User: The target is a RidA family protein from Pseudomonadota: MAGKSGVTYVNPPSAPPVQGMYSHVARMQPGELAFIAGQVAIDAKGVPVGVGDMAAQVNAVFANLEAILKDLGAGFESIVQFTTYLTKADNIPAFMSARSALFPKLFPGGKCPPNTLLVIDRLVKPEFLIEVEAIARVPG

The starting minibinder is: DDELDEILEELETQIQFTTQLIYELRFLKSLSGGSKNLKKAIKEAKKKIKKSLKKIKKLVKKYKKALKKAEKKQ

Predicted starting complex, target first:
């Protein structure tokens, strides 16, 4: 069994080296998938937070993901995949720094889920620097 | 033996984090330009790697002490 989440992160030996805090593959036991809408940096009232501040927006996005996962009876160990959208390539270093500060707390087992990182023209509001969507296995 | 197993698990986890930080540093160094954000991120990654390597060294020392303790109980 792949722990209580039913999800395991692996890097097959034939794959190229990973380029950051992610794994090439997530494998899961049979179970329900939750498709989590992209999260943006808003507070509980829906007001944008951390304008101009990538680290603040990363923390807000992952706090929103954490709340959703908890309501599903899940945790970050249940994540099968992230997709990360940034609006400026110049923010990639700040995103990676914020991620490396945060992810050891979210993924204390040492391995992180697959991720795709894209730079796009714009998110739904111009003050959003980052959006993260996720797929998770619901425990149970 | 439980103490030894626990230290080895903690060591493996810390090595995983350190490896990922090293890959992140390599990626950051591969980006062109010298933006303030890039220079800051490289400096922070180097700091995190140094801190992580120091923690690994402490765990190895802790493991060696626990192993000597277990051997003396024979």
């Amino acid at each position: 069994m792949a722990g209580k989440s039913g999800v395991t992160y692996v890097n097959p030996p034939s794959a190229p080296p990973v380029q950051g805090m992610y794994s090439h593959v997530a494998r899961m036991q049979p179970g329900e998938l939750a498709f989590i809408a992209g999260q943006v940096a808003i507070d509980a009232k829906g007001v944008p937070v951390g304008v101009g501040d990538m680290a603040a927006q990363v923390n807000a996005v992952f706090a929103n993901l954490e709340a959703i996962l908890k309501d599903l009876g899940a945790g970050f160990e249940s994540i099968v995949q992230f997709t990360t959208y940034l609006t400026k390539a110049d923010n990639i270093p700040a995103f990676m720094s914020a991620r490396s500060a945060l992810f050891p707390k979210l993924f204390p087992g040492g391995k992180c889920p697959p991720n795709t990182l894209l730079v796009i023209d714009r998110l739904v509001k111009p003050e959003f620097l980052i959006e993260v969507e996720a797929i998770a296995r619901v425990p149970g | 033996d439980d103490e030894l197993d626990e230290i080895l698990e903690e060591l493996e986890t810390q090595i995983q984090f350190t490896t990922q930080l090293i890959y992140e540093l390599r990626f950051l160094k591969s980006l062109s330009g010298g933006s303030k954000n890039l220079k800051k991120a490289i400096k922070e990654a180097k700091k995190k790697i140094k801190k992580s390597l120091k923690k690994i060294k402490k765990l190895v020392k802790k493991y060696k002490k626990a192993l000597k303790k277990a051997e003396k109980k024979q």

Reply: Nothing here is measured at the bench; every structure and every effect on binding is a model's prediction.

User: The first round puts methionine in place of the binder's Gln20 and tryptophan in place of Ala41. Gln20, in the first helix, touches target Met21 and hydrogen-bonds to the Gly110 backbone; Ala41, in the second, rests on target Pro93. Is predicted binding impaired?

Reply: No, it's preserved, and the starting design remains the incumbent. The methionine trades the hydrogen bond for packing against target Gly20, Met21 and Cys112, while the tryptophan covers Pro93, Ala94 and Ser97. Binder Phe17 loses target Pro108, and Leu38 loses Pro93, so gains and losses may cancel.

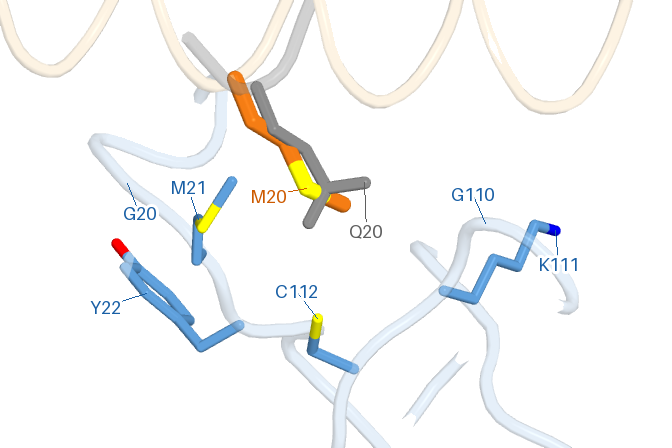
Methionine in place of Gln20 near target Gly20, Met21, Gly110 and Cys112, with the old side chain gray, the new one orange and the target blue. Each close-up shows one of several predicted models, with close polar atoms joined by dashes; the text counts only contacts that most of the models share.

User: Binder Glu24, in the first helix, lies against target Met96. Is a variant with threonine there a stronger predicted binder than the incumbent?

Reply: No, weaker. Threonine still touches Met96, but binder Lys48 loses its hydrogen bonds to target Ser97 and Ser100. A short, branched side chain may shift how the helices sit on the target.

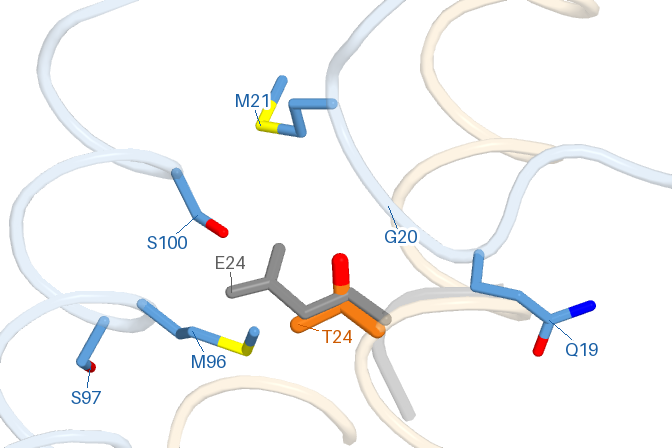
Threonine in place of Glu24, with target Met21, Met96, Ser97 and Ser100.

User: Binder Phe17 packs against target Met21, Pro104, Pro108 and Gly110, and Leu31, in the binder's loop, grazes Pro93. Say what lysine in place of each does to the modelled interaction.

Reply: It loosens it drastically, leaving no reliable placement for the binder. Burying a charge in the phenylalanine's largely nonpolar site is a plausible cause, though either substitution could contribute.

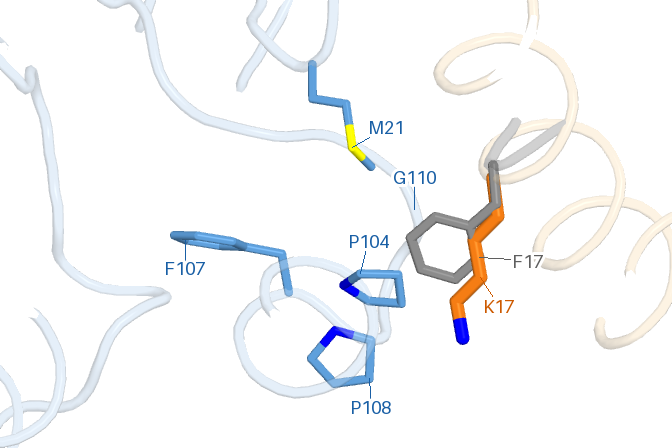
Lysine in place of Phe17, laid onto the earlier design's pose, with target Met21, Pro104, Pro108 and Gly110.

User: Is predicted binding impaired by histidine in place of that same Phe17, together with phenylalanine in place of Glu24, which contacts target Met96?

Reply: Yes, severely, and the binder's position becomes uncertain. Histidine is smaller and more polar than the ring it replaces, while phenylalanine removes the polar tip at position 24. This round cannot separate their effects.

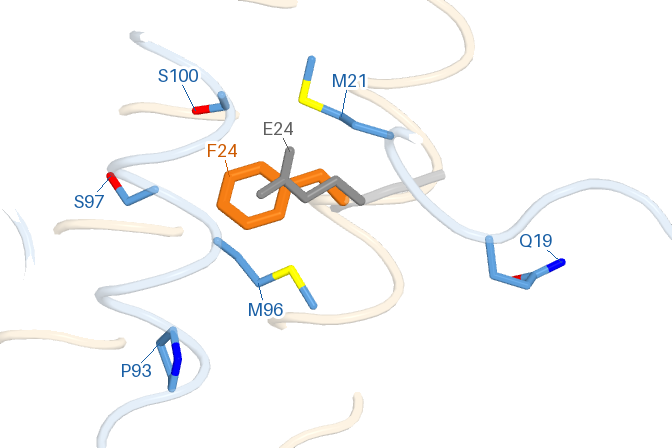
Phenylalanine in place of Glu24, with target Met21, Met96 and Ser100.

User: Binder Gln16, in the first helix, touches target Gly110 and Lys111. Is the variant with asparagine there expected to bind more strongly than the incumbent?

Reply: No, about equally, so it isn't kept. The shorter amide retains Gly110 and lets go of Lys111, which suggests that the lysine contact matters little.

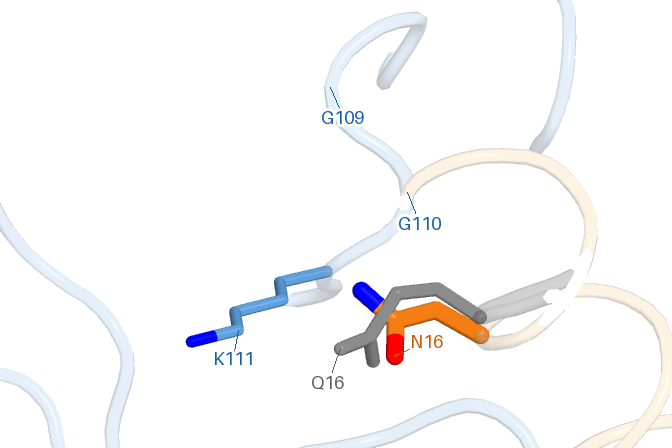
Asparagine in place of Gln16, with target Gly109, Gly110 and Lys111.

User: Say what alanine in place of binder Glu24, the neighbor of target Met96, does to the predicted interaction.

Reply: It loosens it greatly, and no dependable arrangement of the complex emerges. Alanine suits a helix well, so the likelier problem is the loss of glutamate's reach and polar end.

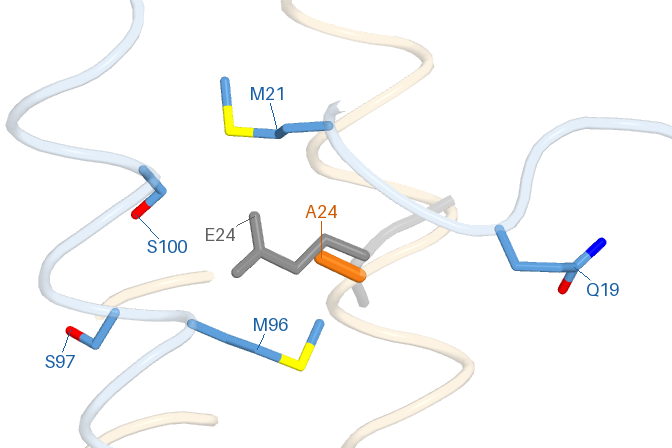
Alanine in place of Glu24, with target Met21, Met96 and Ser100.

User: Binder Phe27, in the first helix, also contacts target Met96. Lys48, in the second, hydrogen-bonds to target Ser100 and the Ser97 backbone and touches Ala101. Is modelled binding impaired by leucine in place of Phe27 with asparagine in place of Lys48?

Reply: Yes, impaired. Leucine keeps the Met96 contact, but asparagine makes no lasting contact with the target, and a new hydrogen bond from binder Glu24 to Ser100 doesn't make up the difference. Losing lysine's reach is the likelier cause, although neither substitution is tested alone.

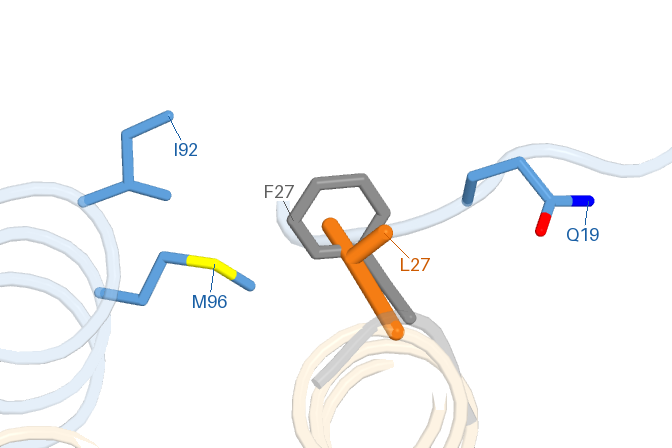
Leucine in place of Phe27, with target Gln19, Ile92 and Met96.

User: With only valine in place of Phe27, against target Met96, is the variant a stronger predicted binder than the incumbent?

Reply: No, equivalent, and the incumbent stays. Valine touches target Gln19 as well as Met96, while binder Glu24 gains Met21 and Leu31 settles against Pro93. Position 27 apparently doesn't require an aromatic ring.

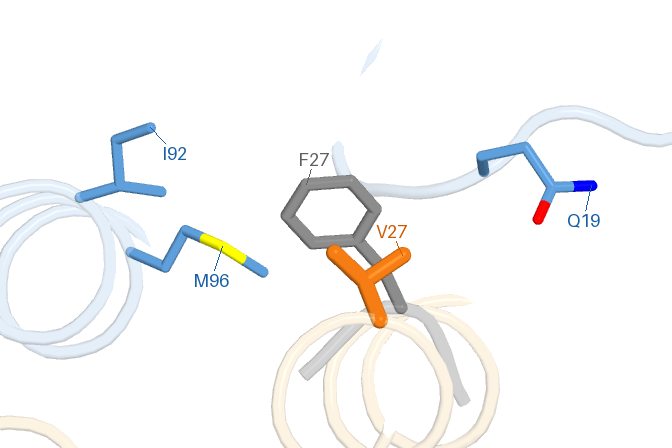
Valine in place of Phe27, with target Gln19, Ile92 and Met96.

User: Binder Leu28, late in the first helix, sits on target Pro93, which Leu31 only brushes. Say what lysine in place of Leu28 and tryptophan in place of Leu31 do to the computed interaction.

Reply: They loosen it sharply, and the binder cannot be placed with confidence. Lysine may be a poor partner for the nonpolar proline ring, or tryptophan may crowd the loop.

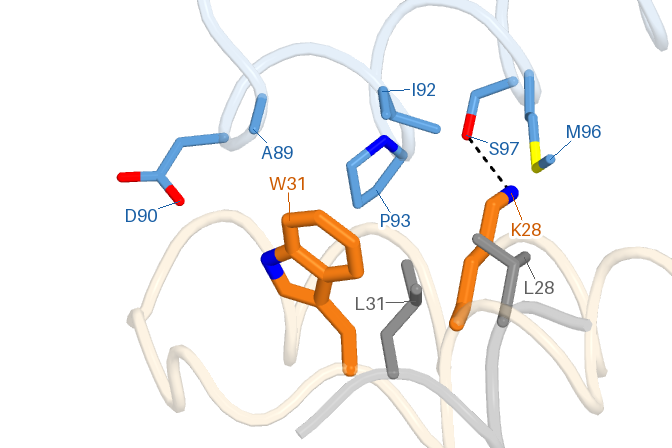
Lysine in place of Leu28 and tryptophan in place of Leu31, with target Asp90, Ile92, Pro93 and Met96.

User: Is predicted binding impaired by glutamine in place of binder Glu24, beside target Met96?

Reply: No, it's preserved, though without a gain to unseat the incumbent. Glutamine lies against Met96 and hydrogen-bonds to its backbone. Length and a polar tip therefore seem more important here than negative charge.

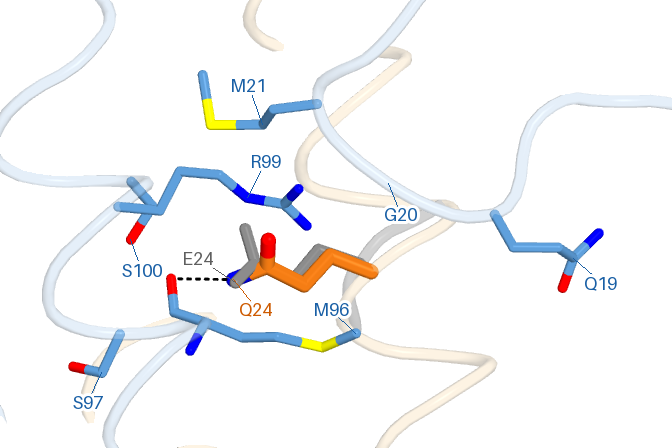
Glutamine in place of Glu24, with target Met96, Arg99 and Ser100.

User: Binder Glu44, in the second helix, hydrogen-bonds to target Ser97. Is the variant with aspartate there a stronger predicted binder than the incumbent?

Reply: Yes, stronger, and it becomes the incumbent. Aspartate keeps the charge but hardly reaches Ser97, and binder Phe17 loses target Pro108. The contacts don't explain the gain, though the hydrogen bond looks dispensable.

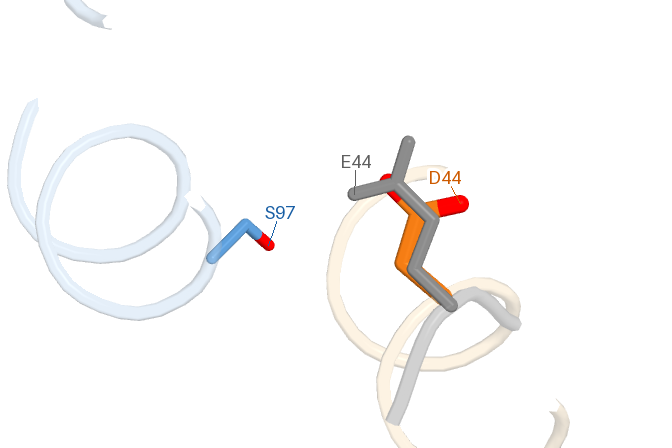
Aspartate in place of Glu44, with target Ser97.

User: In this incumbent, binder Glu24 touches target Gly20, Met21 and Met96, hydrogen-bonds to the Met21 backbone and forms a salt bridge with Arg99. Phe27 contacts target Ile92 and Met96. Say what leucine in place of Glu24 and histidine in place of Phe27 do to the predicted interaction.

Reply: They loosen it severely, with no trustworthy binding position left. Leucine cannot make glutamate's polar contacts, and histidine brings polarity to a greasy patch. Either could be responsible.

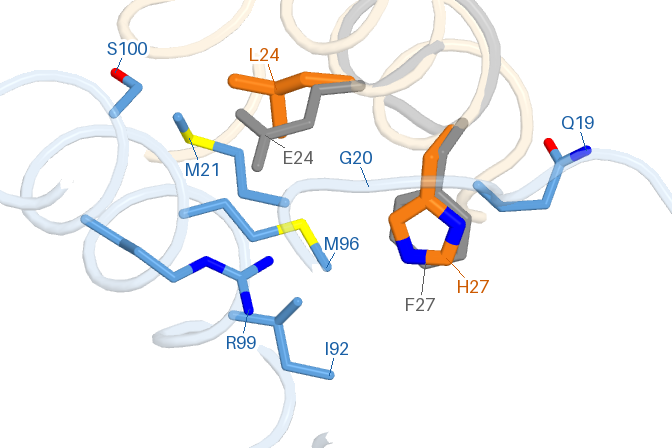
Leucine in place of Glu24 and histidine in place of Phe27, with target Met21, Ile92, Met96 and Arg99.

User: Binder Thr13, in the first helix, only skims target Pro108, Gly109 and Gly110. Is modelled binding impaired by alanine in its place?

Reply: Not at all; it's enhanced, and Ala13 joins Asp44 in the incumbent. Alanine packs against Gly109, and binder Phe17 regains Pro108. A small, helix-favoring residue probably lets the helix lie closer to this glycine-rich loop.

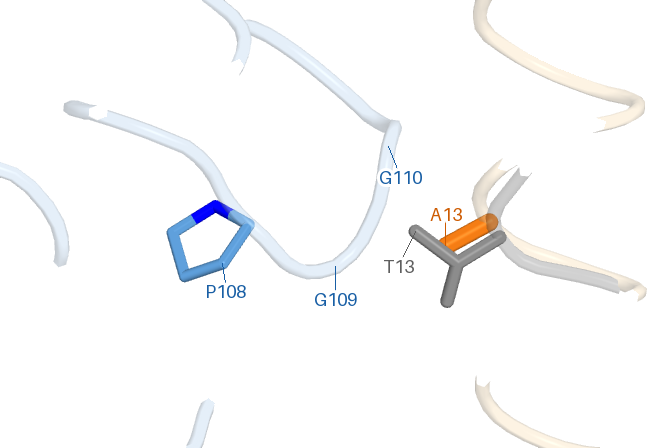
Alanine in place of Thr13, with target Pro108, Gly109 and Gly110.

User: Binder Ala41 rests on target Pro93. Is a variant with threonine there expected to bind more strongly than the incumbent?

Reply: No, far more weakly. Threonine still touches Pro93, and binder Leu21 and Phe27 gain target Met21 and Ile92, respectively. However, Phe17 loses Met21, Glu24 loses Met96, and binder Asn37 loses a hydrogen bond to the target's Asp90 backbone. Size alone is an unlikely cause, since tryptophan is tolerated in the first round's pair. Branching next to the backbone may instead disturb the helix or its seating.

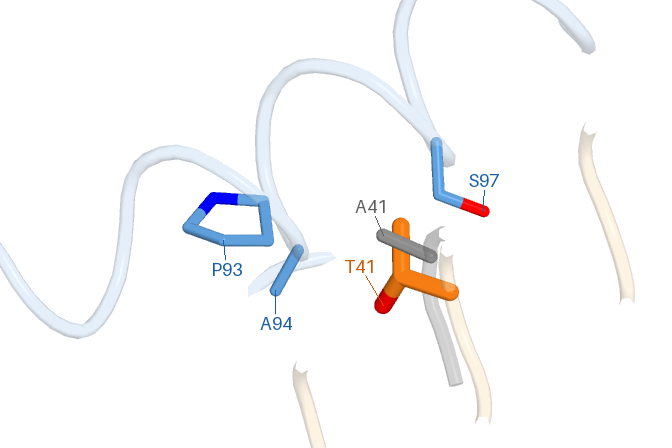
Threonine in place of Ala41, with target Pro93, Ala94 and Ser97.

User: Binder Gln20 now touches target Gly20 and Met21 and hydrogen-bonds to the Gly110 backbone. Tyr23, a helical turn along, lies on target Pro17 and Gln19. Say what asparagine in place of Gln20 and glycine in place of Tyr23 do to the predicted interaction.

Reply: They tighten it, and both enter the incumbent. Asparagine keeps Met21 and the Gly110 hydrogen bond, while glycine scarcely meets target Val18, Gln19 and Gly20. Binder Leu21 gains target Met21, and Glu24 gains a hydrogen bond to Ser100 while losing Gly20. Phe17 gives up Pro108 and Gly110. Less bulk may let the helix settle more comfortably, but neither substitution can be credited alone.

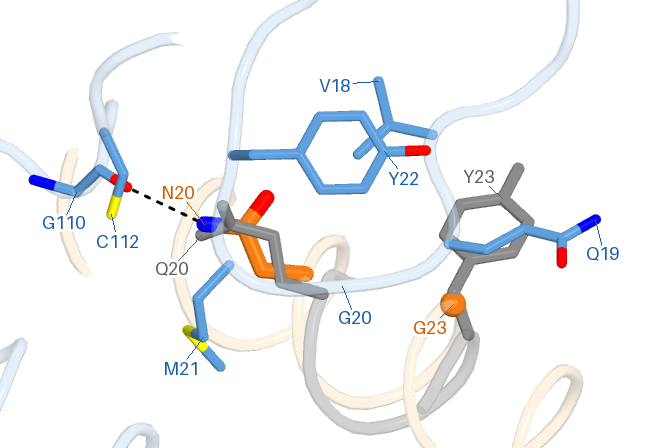
Asparagine in place of Gln20 and glycine in place of Tyr23, with target Val18, Gln19, Gly20, Met21 and Gly110.

User: Binder Glu24 now contacts target Met96 and hydrogen-bonds to Ser100. Is predicted binding impaired by tyrosine in its place?

Reply: Yes, heavily, and the model finds no convincing fit, so the incumbent stands. Tyrosine has a polar tip, but its broad, rigid ring probably cannot follow the path of a slender, flexible side chain.

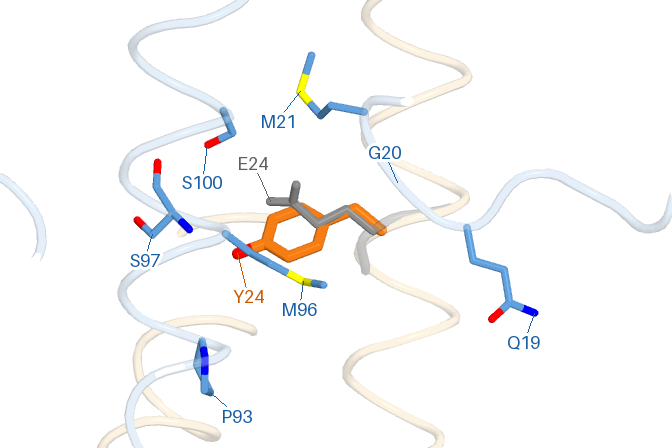
Tyrosine in place of Glu24, with target Met21, Met96 and Ser100.

User: Which design is best overall, and what does this target want from a binder?

Reply: The best carries Ala13, Asn20, Gly23 and Asp44. It is predicted to bind far better than the starting design, with a confidently modelled interface: DDELDEILEELEAQIQFTTNLIGELRFLKSLSGGSKNLKKAIKDAKKKIKKSLKKIKKLVKKYKKALKKAEKKQ

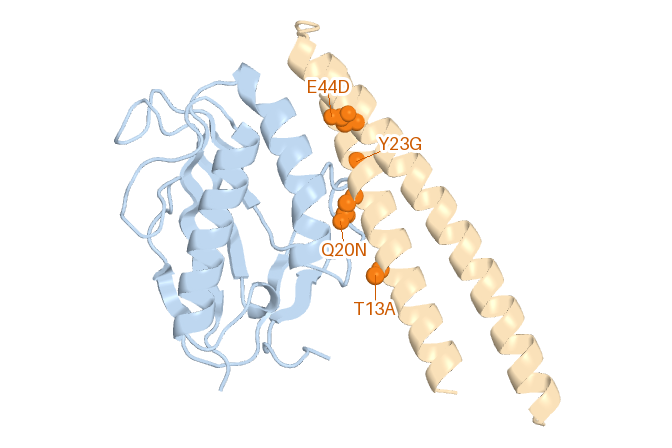
The whole final complex, with the target pale blue, the binder pale orange and the side chains that differ from the start as orange spheres.

The predictions favor a first helix that fits closely against the target's loops. Binder Ala13 offers a small side chain to target Gly109, Gln16 touches Gly110 and Lys111, and the amide of Asn20 bonds to the Gly110 backbone. Binder Phe17 and Leu21 cover target Met21, with Phe17 also reaching Pro104. Position 23 needs no large ring, at least alongside Asn20.

On the target's helical surface, they favor a long, flexible, polar residue at binder position 24, glutamate or glutamine, against Met96. Nonpolar residues at 27, 28, 38 and 41 cover target Met96 and Pro93, and Lys48 reaches Ser97 and Ser100. At 44, aspartate is preferred to glutamate.

They disfavor threonine at 41 and alanine, threonine or tyrosine at 24. Phenylalanine or leucine at 24, polar or charged residues at 17, 27 or 28, lysine or tryptophan at 31, and a shorter side chain at 48 also look risky, though that evidence comes only from paired substitutions.